# Nanobody substitutions against a kinase domain-containing protein from Helotiales

A glutamine flanked by glutamates lies on a helix at the centre of the site examined here, on a kinase domain-containing protein from Helotiales. All structures and binding effects described are computed predictions, not experimental observations.

Target sequence: MSYNVYLIDRFGLPRNHHIIFVETHENGNGTGFVYQVTGSTQTGMEHEHKSTQRPEDSASFAGLKKFLGTVSHENYSSVASVVDGIPPPKKQFDGPRRIAPKEPVRRCQEWTQEAIEALMERGVLDTSAEEIISA

Starting nanobody: AVQLQASGGGFVQPGGSLRLSCAASGFRSFFNNMGWFRQAPGKEREFVSSIYLFLGITNYADSVKGRFTISRDNSKNTVYLQMNSLRAEDTATYYCAKSRIIGGGREWIYWGQGTQVTVSS

Co-folded model of the target and the binder:
Amino acid sequence: MSYNVYLIDRFGLPRNHHIIFVETHENGNGTGFVYQVTGSTQTGMEHEHKSTQRPEDSASFAGLKKFLGTVSHENYSSVASVVDGIPPPKKQFDGPRRIAPKEPVRRCQEWTQEAIEALMERGVLDTSAEEIISA
Amino acid sequence: AVQLQASGGGFVQPGGSLRLSCAASGFRSFFNNMGWFRQAPGKEREFVSSIYLFLGITNYADSVKGRFTISRDNSKNTVYLQMNSLRAEDTATYYCAKSRIIGGGREWIYWGQGTQVTVSS
């Protein structure tokens, strides 16, 4: 048995916010658990894990529910520890000023992609159909 | 072993265009973050652009936004950097790189050989 895993977006500026969603159905059909970073590049961001209703039912849902692959029931308990191993984005702005202007800006979308990659590298997220395209 | 082969550099007049290519081998998945860096003589190497191959998320240095476009062809395991409206300050050796997440954060750990871009009147 396995859970479907999706990338979800929510309205945000200057870009939408990205969330990893594991559809466990634990609180009803289409519900599950989300893994994300919250906060800002002014103050630094932090990891967050929480149960959620259906992502489509949130007022902030921006329309993206992209299938990423599956996680087995056996590996599900590892999702939190793997994504927590990816440091959240640090404080990068002091008001309008970049702290390290020659480095790429790293926000929630970058963290989310890195967390997805970590889940794939560790074999926690199975993306076999998507991996065929890259080979 | 991961291998990165950069090509496409050359000489161009100001305002011209070049397209760099970076072919990658030695890995099998979409979970690559690849990018371009450049180094002019006497300067520190600096970030130019990056792309996460799986989702196509891109990032650009402020100095190249609107002029450079990074793209990918996942079937060829190749990234491209389209450089338009080139200026003298874009003259540098351009390096293709691949990153991974290691304990203390994202690290650019695989590097190709550079390709020279010279923008001169």

Numbering runs sequentially along each chain, without an antibody scheme. The glutamine, target Q113, initially meets Y52 and L55 of the binder's CDR2 loop, while CDR3 arginines pair with target E114 and E121. Each mutant derives from the baseline, the best design so far, and is compared with it.

## The loops along the target helices

The mutant F30→H/R100→Y replaces a ring resting on target I133 and an arginine paired with target E121. When assessed for binding, it is predicted to hold less strongly than the baseline. Its placement is uncertain; losing the salt bridge may matter, but the substitutions cannot be separated.

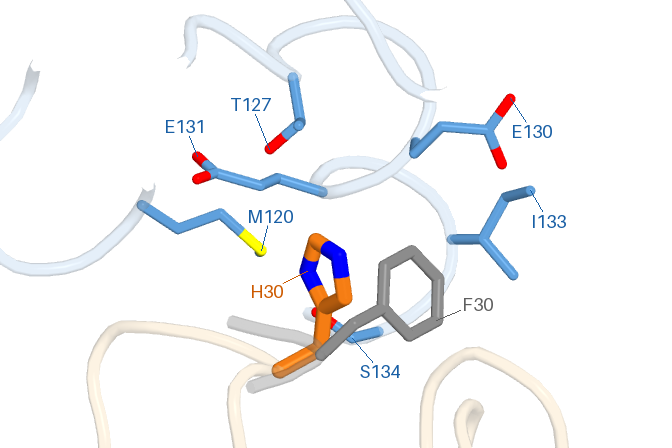
F30→H, overlaid on the earlier pose near target M120, E130 and I133, with the old side chain gray, the new orange and target residues blue. Throughout, dashed lines are the polar contacts of just the one model drawn; the discussion ignores those that don't recur across predictions.

F54→L removes a ring lying against target L68 and I116. Per the model, it probably enhances recognition greatly, and the mutant becomes the baseline. The binder shifts, L54 meets target Q113, A129 and I132, and framework F47 gains a hydrogen bond between its backbone and that of target K102. A smaller hydrophobic side chain may permit better seating.

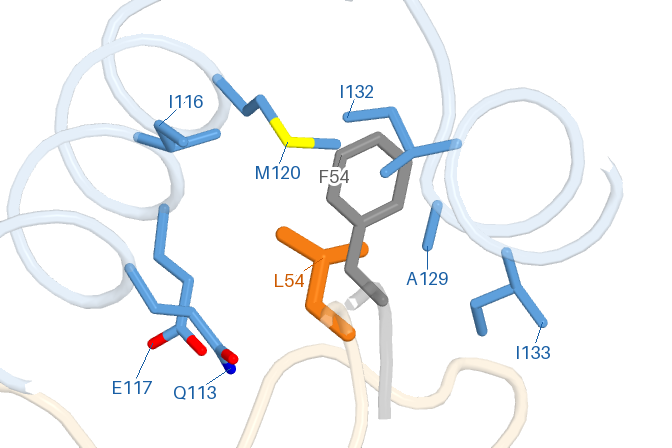
F54→L among target Q113, I116, A129 and I132.

Y52→E/L54→F reverses that substitution and replaces a tyrosine that covers target E110, Q113 and E114, hydrogen-bonding to the last. Carrying both, the nanobody is predicted to be a far weaker binder. No reliable arrangement emerges. Phenylalanine alone is already unfavorable, and the target's acidic helix may also repel E52.

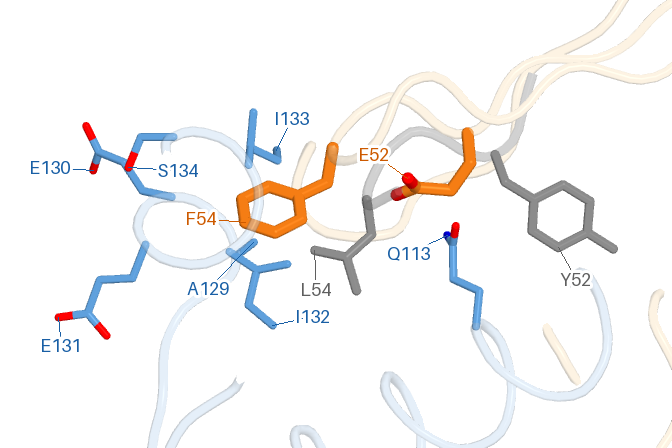
Y52→E/L54→F, overlaid on the earlier pose near target Q113, A129 and I132.

N32→G/I101→L alters an asparagine grazing target E117 and an isoleucine against target I86 and E114. Relative to the baseline, it is expected to bind better, and both substitutions are kept. The G32 backbone hydrogen-bonds to target E117, L101 meets target A118, and F30 reaches target E130. Glycine may let CDR1 approach more closely, although either substitution could be responsible.

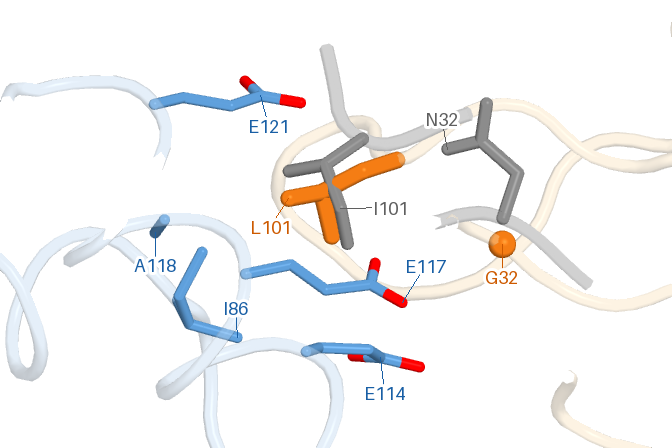
N32→G/I101→L beside target I86, E117 and A118.

## CDR1 and CDR2 around target Q113 and A129

F30→I/L54→F changes the ring on target A129, E130 and I133 and the leucine on target Q113, A129 and I132. Predicted binding afterwards is much weaker. I30 retains only target I133, while F54 turns to target L68, I116 and M120, consistent with the earlier preference for leucine.

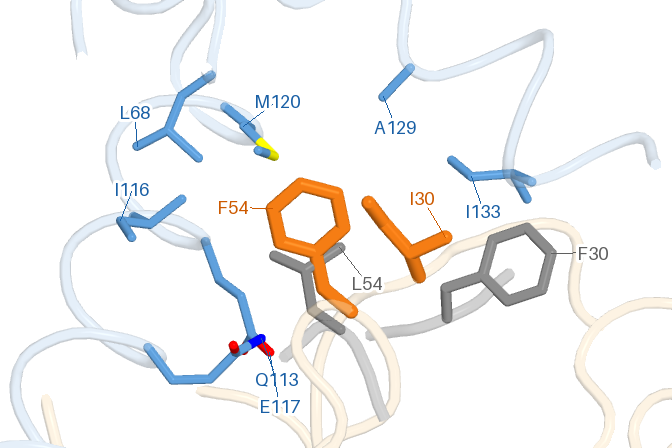
F30→I/L54→F near target L68, I116, M120 and I133.

G32→S/L54→N replaces the glycine bonded to target E117 and makes the same leucine polar. In modelled binding, this mutant falls far below the baseline. It cannot be placed reliably, but asparagine plausibly suits the nonpolar target A129 and I132 poorly.

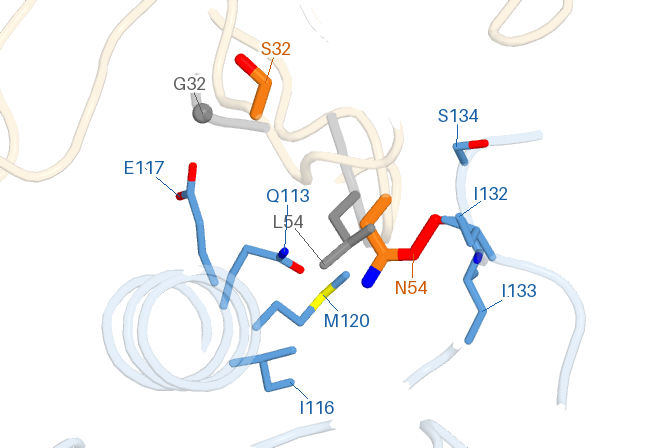
G32→S/L54→N near target Q113, E117 and I132.

Y52→S/L55→V shortens the tyrosine on the acidic helix and a leucine that touches target L7 and Q113, bonding to the latter through its backbone. The model suggests severely impaired recognition. The geometry is unresolved, though smaller side chains would presumably cover less of the target.

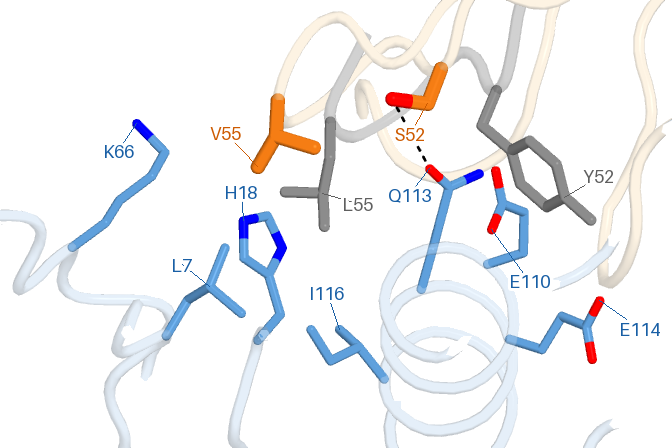
Y52→S/L55→V beside target L7, Q113 and E114.

## Nonpolar side chains in CDR3 and CDR2

L101→F enlarges the CDR3 residue resting on target A118. With it, the nanobody is predicted to bind much like the baseline, so leucine stays. F101 meets target I86, while F30 loses target A129 and E130. This edge of the site appears to accept different hydrophobic shapes.

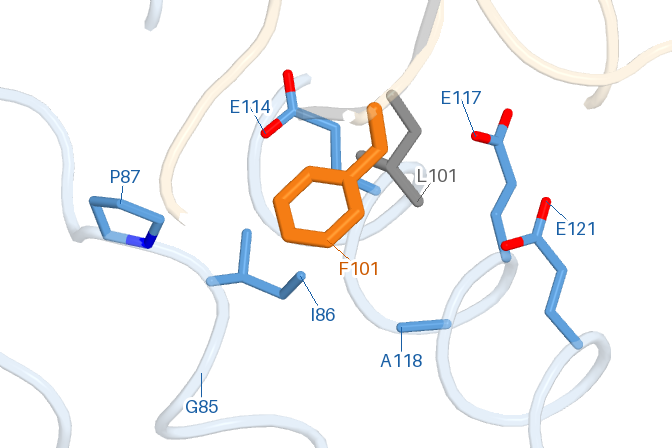
L101→F near target I86, E114 and A118.

L54→I puts an isomer in place of the leucine on target Q113, A129 and I132. Relative to the baseline, it is expected to bind far worse. I54 contacts target Q113, E117, M120 and I132, with a backbone hydrogen bond to Q113. Elsewhere, N59 gains target P104 and F30 loses target A129 and E130. Since size is unchanged, shape probably matters: branching nearer the backbone may alter how the loop sits.

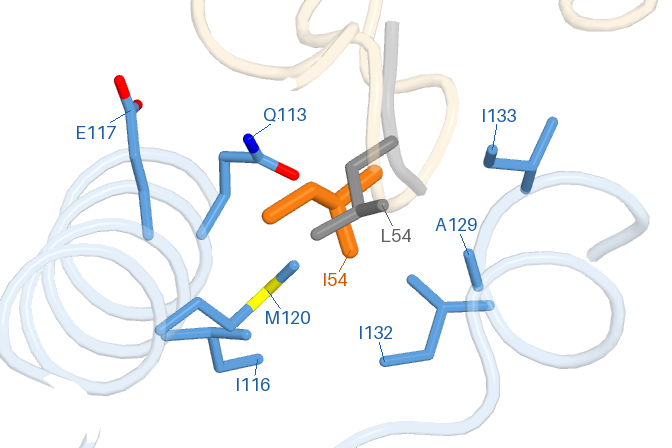
L54→I among target Q113, E117, M120 and I132.

L53→V trims a residue that only brushes target Q113. Computed binding is about the same, and leucine is retained. V53 lightly touches target Q113 and I133; F31 gains target A129, while F30 loses target A129, E130 and I133. Those F30 contacts therefore seem dispensable here.

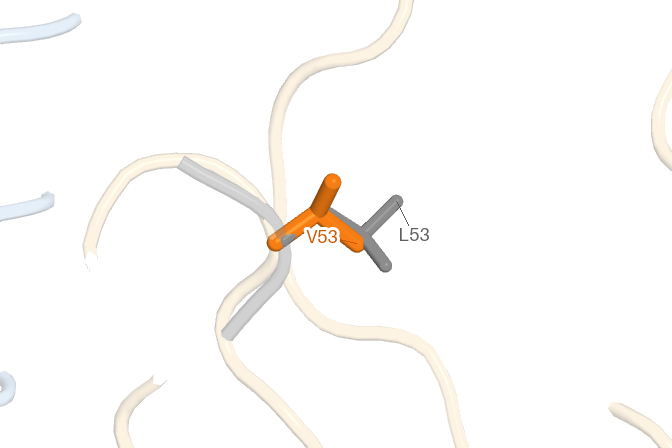
L53→V, with no target residue close enough to draw.

L55→Q/I57→Y replaces the leucine on target L7 and Q113 and the isoleucine on target Q109 and E110. Assessed against the target, the mutant is predicted to bind much less strongly. Its contacts cannot be assigned; added polarity at 55 or bulk at 57 could each disturb packing.

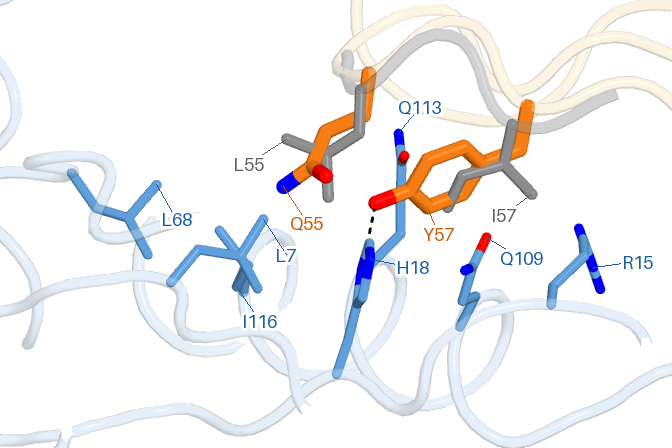
L55→Q/I57→Y near target L7, Q109 and Q113.

## The flanking loops and the CDR2 surface

F30→S/R106→Y removes the ring on target A129, E130 and I133 and a binder arginine lying near the target's own R106. Per the model, recognition is probably left intact, and the baseline stands. S30 makes only glancing contacts, while Y106 rests on target E114 and hydrogen-bonds to target E117. Relief of charge repulsion might offset lost packing, or both substitutions may be nearly neutral.

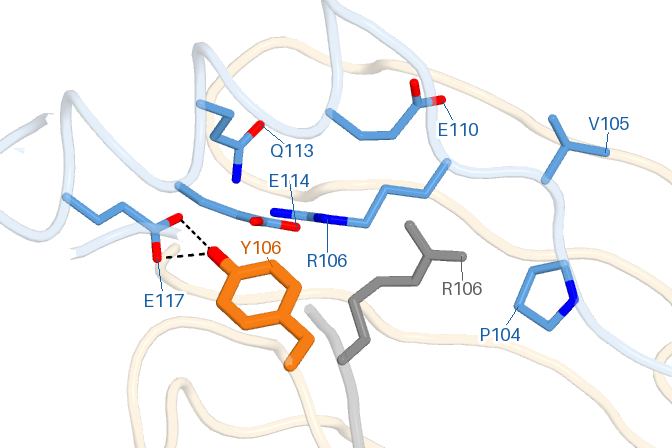
Binder R106→Y beside target R106, E114 and E117.

L54→Q introduces an amide where leucine meets target Q113, A129 and I132. Carrying it, the nanobody is expected to be a much weaker binder. No dependable complex is obtained. Taken with phenylalanine and isoleucine, this suggests that the position needs both leucine's shape and its nonpolar character.

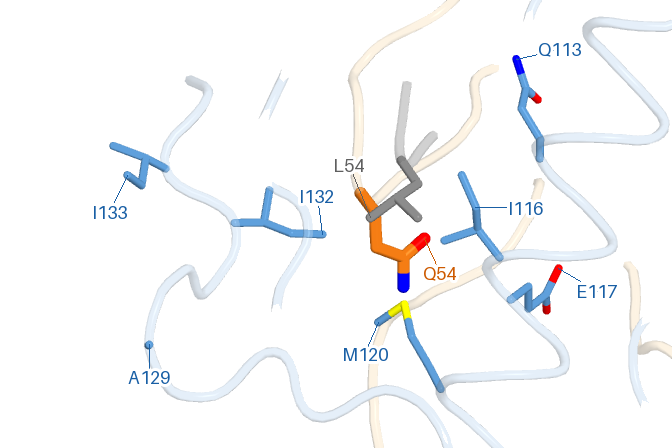
L54→Q among target Q113, A129 and I132.

F30→S/L55→G strips away the ring beside target I133 and the side chain on target L7 and Q113. Compared with the baseline, it is predicted to bind far worse. S30 has no stable partner and G55 merely skims target Q113. L54 loses target A129, and I57 moves from target E110 to Q113. Because S30 is tolerated alongside Y106, suspicion falls on G55, though it is not tested alone.

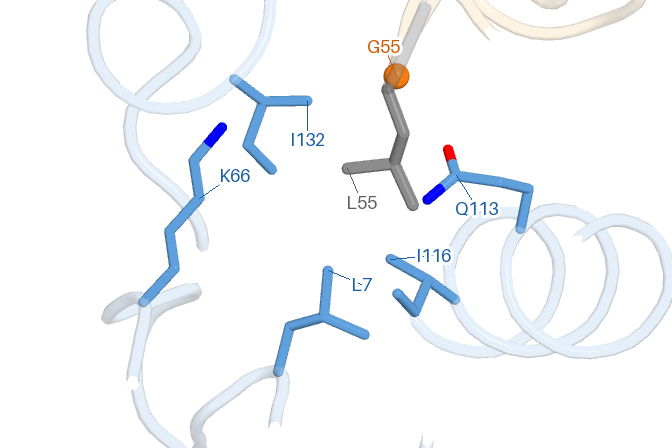
L55→G near target L7, K66 and Q113.

F30→N/I57→K makes that same ring position polar and charges the residue lying on target Q109 and E110. Modelled binding is then far weaker. With no trustworthy placement, contacts offer no explanation, but adding lysine near a glutamate evidently guarantees no benefit.

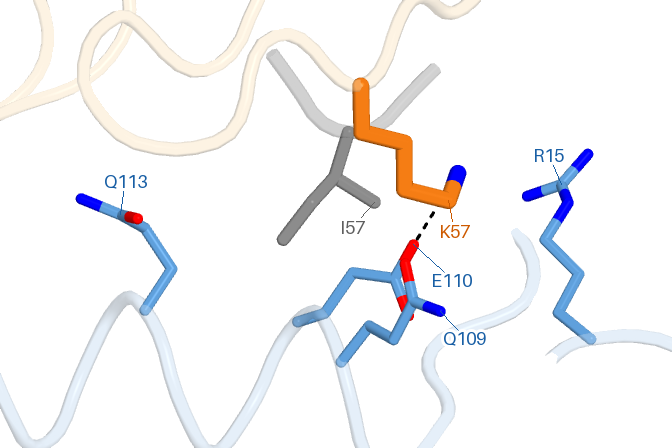
I57→K beside target R15, Q109 and E110.

## CDR2 along the acidic helix

Y52→A/L54→V shrinks the tyrosine over target E110, Q113 and E114 and the leucine reaching target A129 and I132. The mutant's computed binding is much weaker than the baseline's. Its orientation is undetermined. Alanine probably sacrifices packing, and valine shares isoleucine's branching near the backbone.

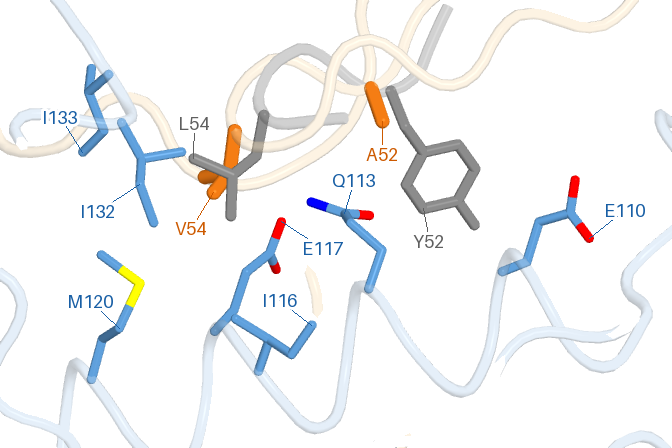
Y52→A/L54→V near target E110, Q113 and I132.

L53→M/I57→E changes a marginal neighbor of target Q113 and the isoleucine on target Q109 and E110. According to the model, recognition probably suffers greatly. No clear binding mode appears. Target E110 could repel the new glutamate, although a contribution from methionine cannot be excluded.

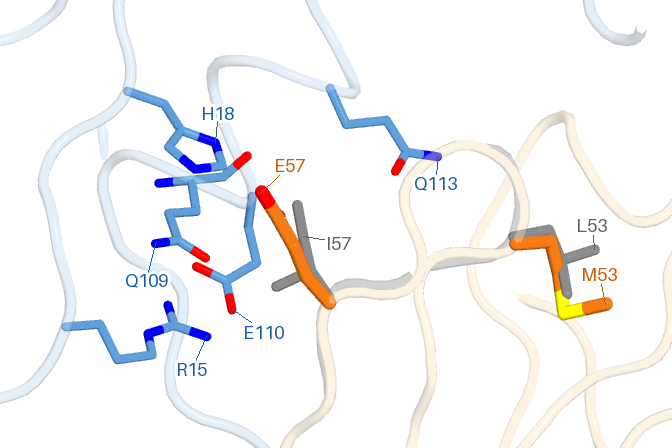
L53→M/I57→E, overlaid on the earlier pose near target R15, Q109 and E110.

F30→Y/Y52→F adds a hydroxyl to the ring on target A129, E130 and I133 and removes the one bonded to target E114. Carrying both, the nanobody is predicted to be a stronger binder and becomes the baseline. Y30 keeps target A129 and I133, and F52 still covers target E110, Q113 and E114. L55 trades target L7 for K66, L54 loses target Q113, and I57 loses target E110. The ring at 52 seems to matter more than its hydrogen bond, but neither substitution can be credited alone.

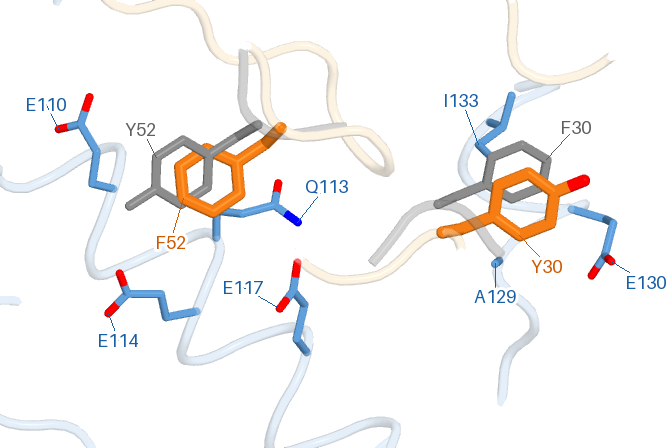
F30→Y/Y52→F beside target Q113, E114, A129 and I133.

## The interface as a whole

The best design overall carries F30→Y/N32→G/Y52→F/F54→L/I101→L and is predicted to bind far better than the starting nanobody.

Final sequence: AVQLQASGGGFVQPGGSLRLSCAASGFRSYFGNMGWFRQAPGKEREFVSSIFLLLGITNYADSVKGRFTISRDNSKNTVYLQMNSLRAEDTATYYCAKSRLIGGGREWIYWGQGTQVTVSS

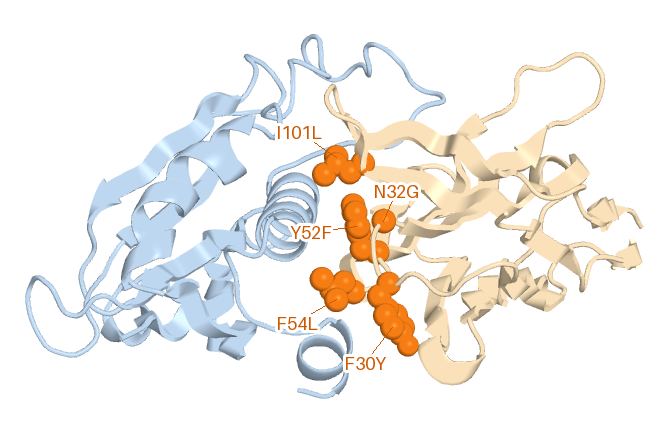
The final complex, with the target pale blue, the binder pale orange and side chains that differ from the start as orange spheres.

The predictions favor a hydrophobic CDR2 fitted around target Q113. The clearest preference is for leucine at binder position 54, against target A129, I132 and I133. Paired substitutions suggest, less directly, an aromatic ring at 52, leucine at 55 and isoleucine at 57.

Around this core, the favored design places F31 on target E117, M120 and E121, bonds the G32 backbone to target E117, and pairs binder R106 with target E114 and E117. Its framework lies along the target loop from K102 to V105. Binder positions 30, 53, 101 and 106 appear more permissive.

The predictions argue against phenylalanine, isoleucine or polar residues at 54 and, more tentatively, against small side chains at 52 or 55 and charges at 52 or 57. Despite the many glutamates at this site, they chiefly reward nonpolar side chains of a closely matched shape.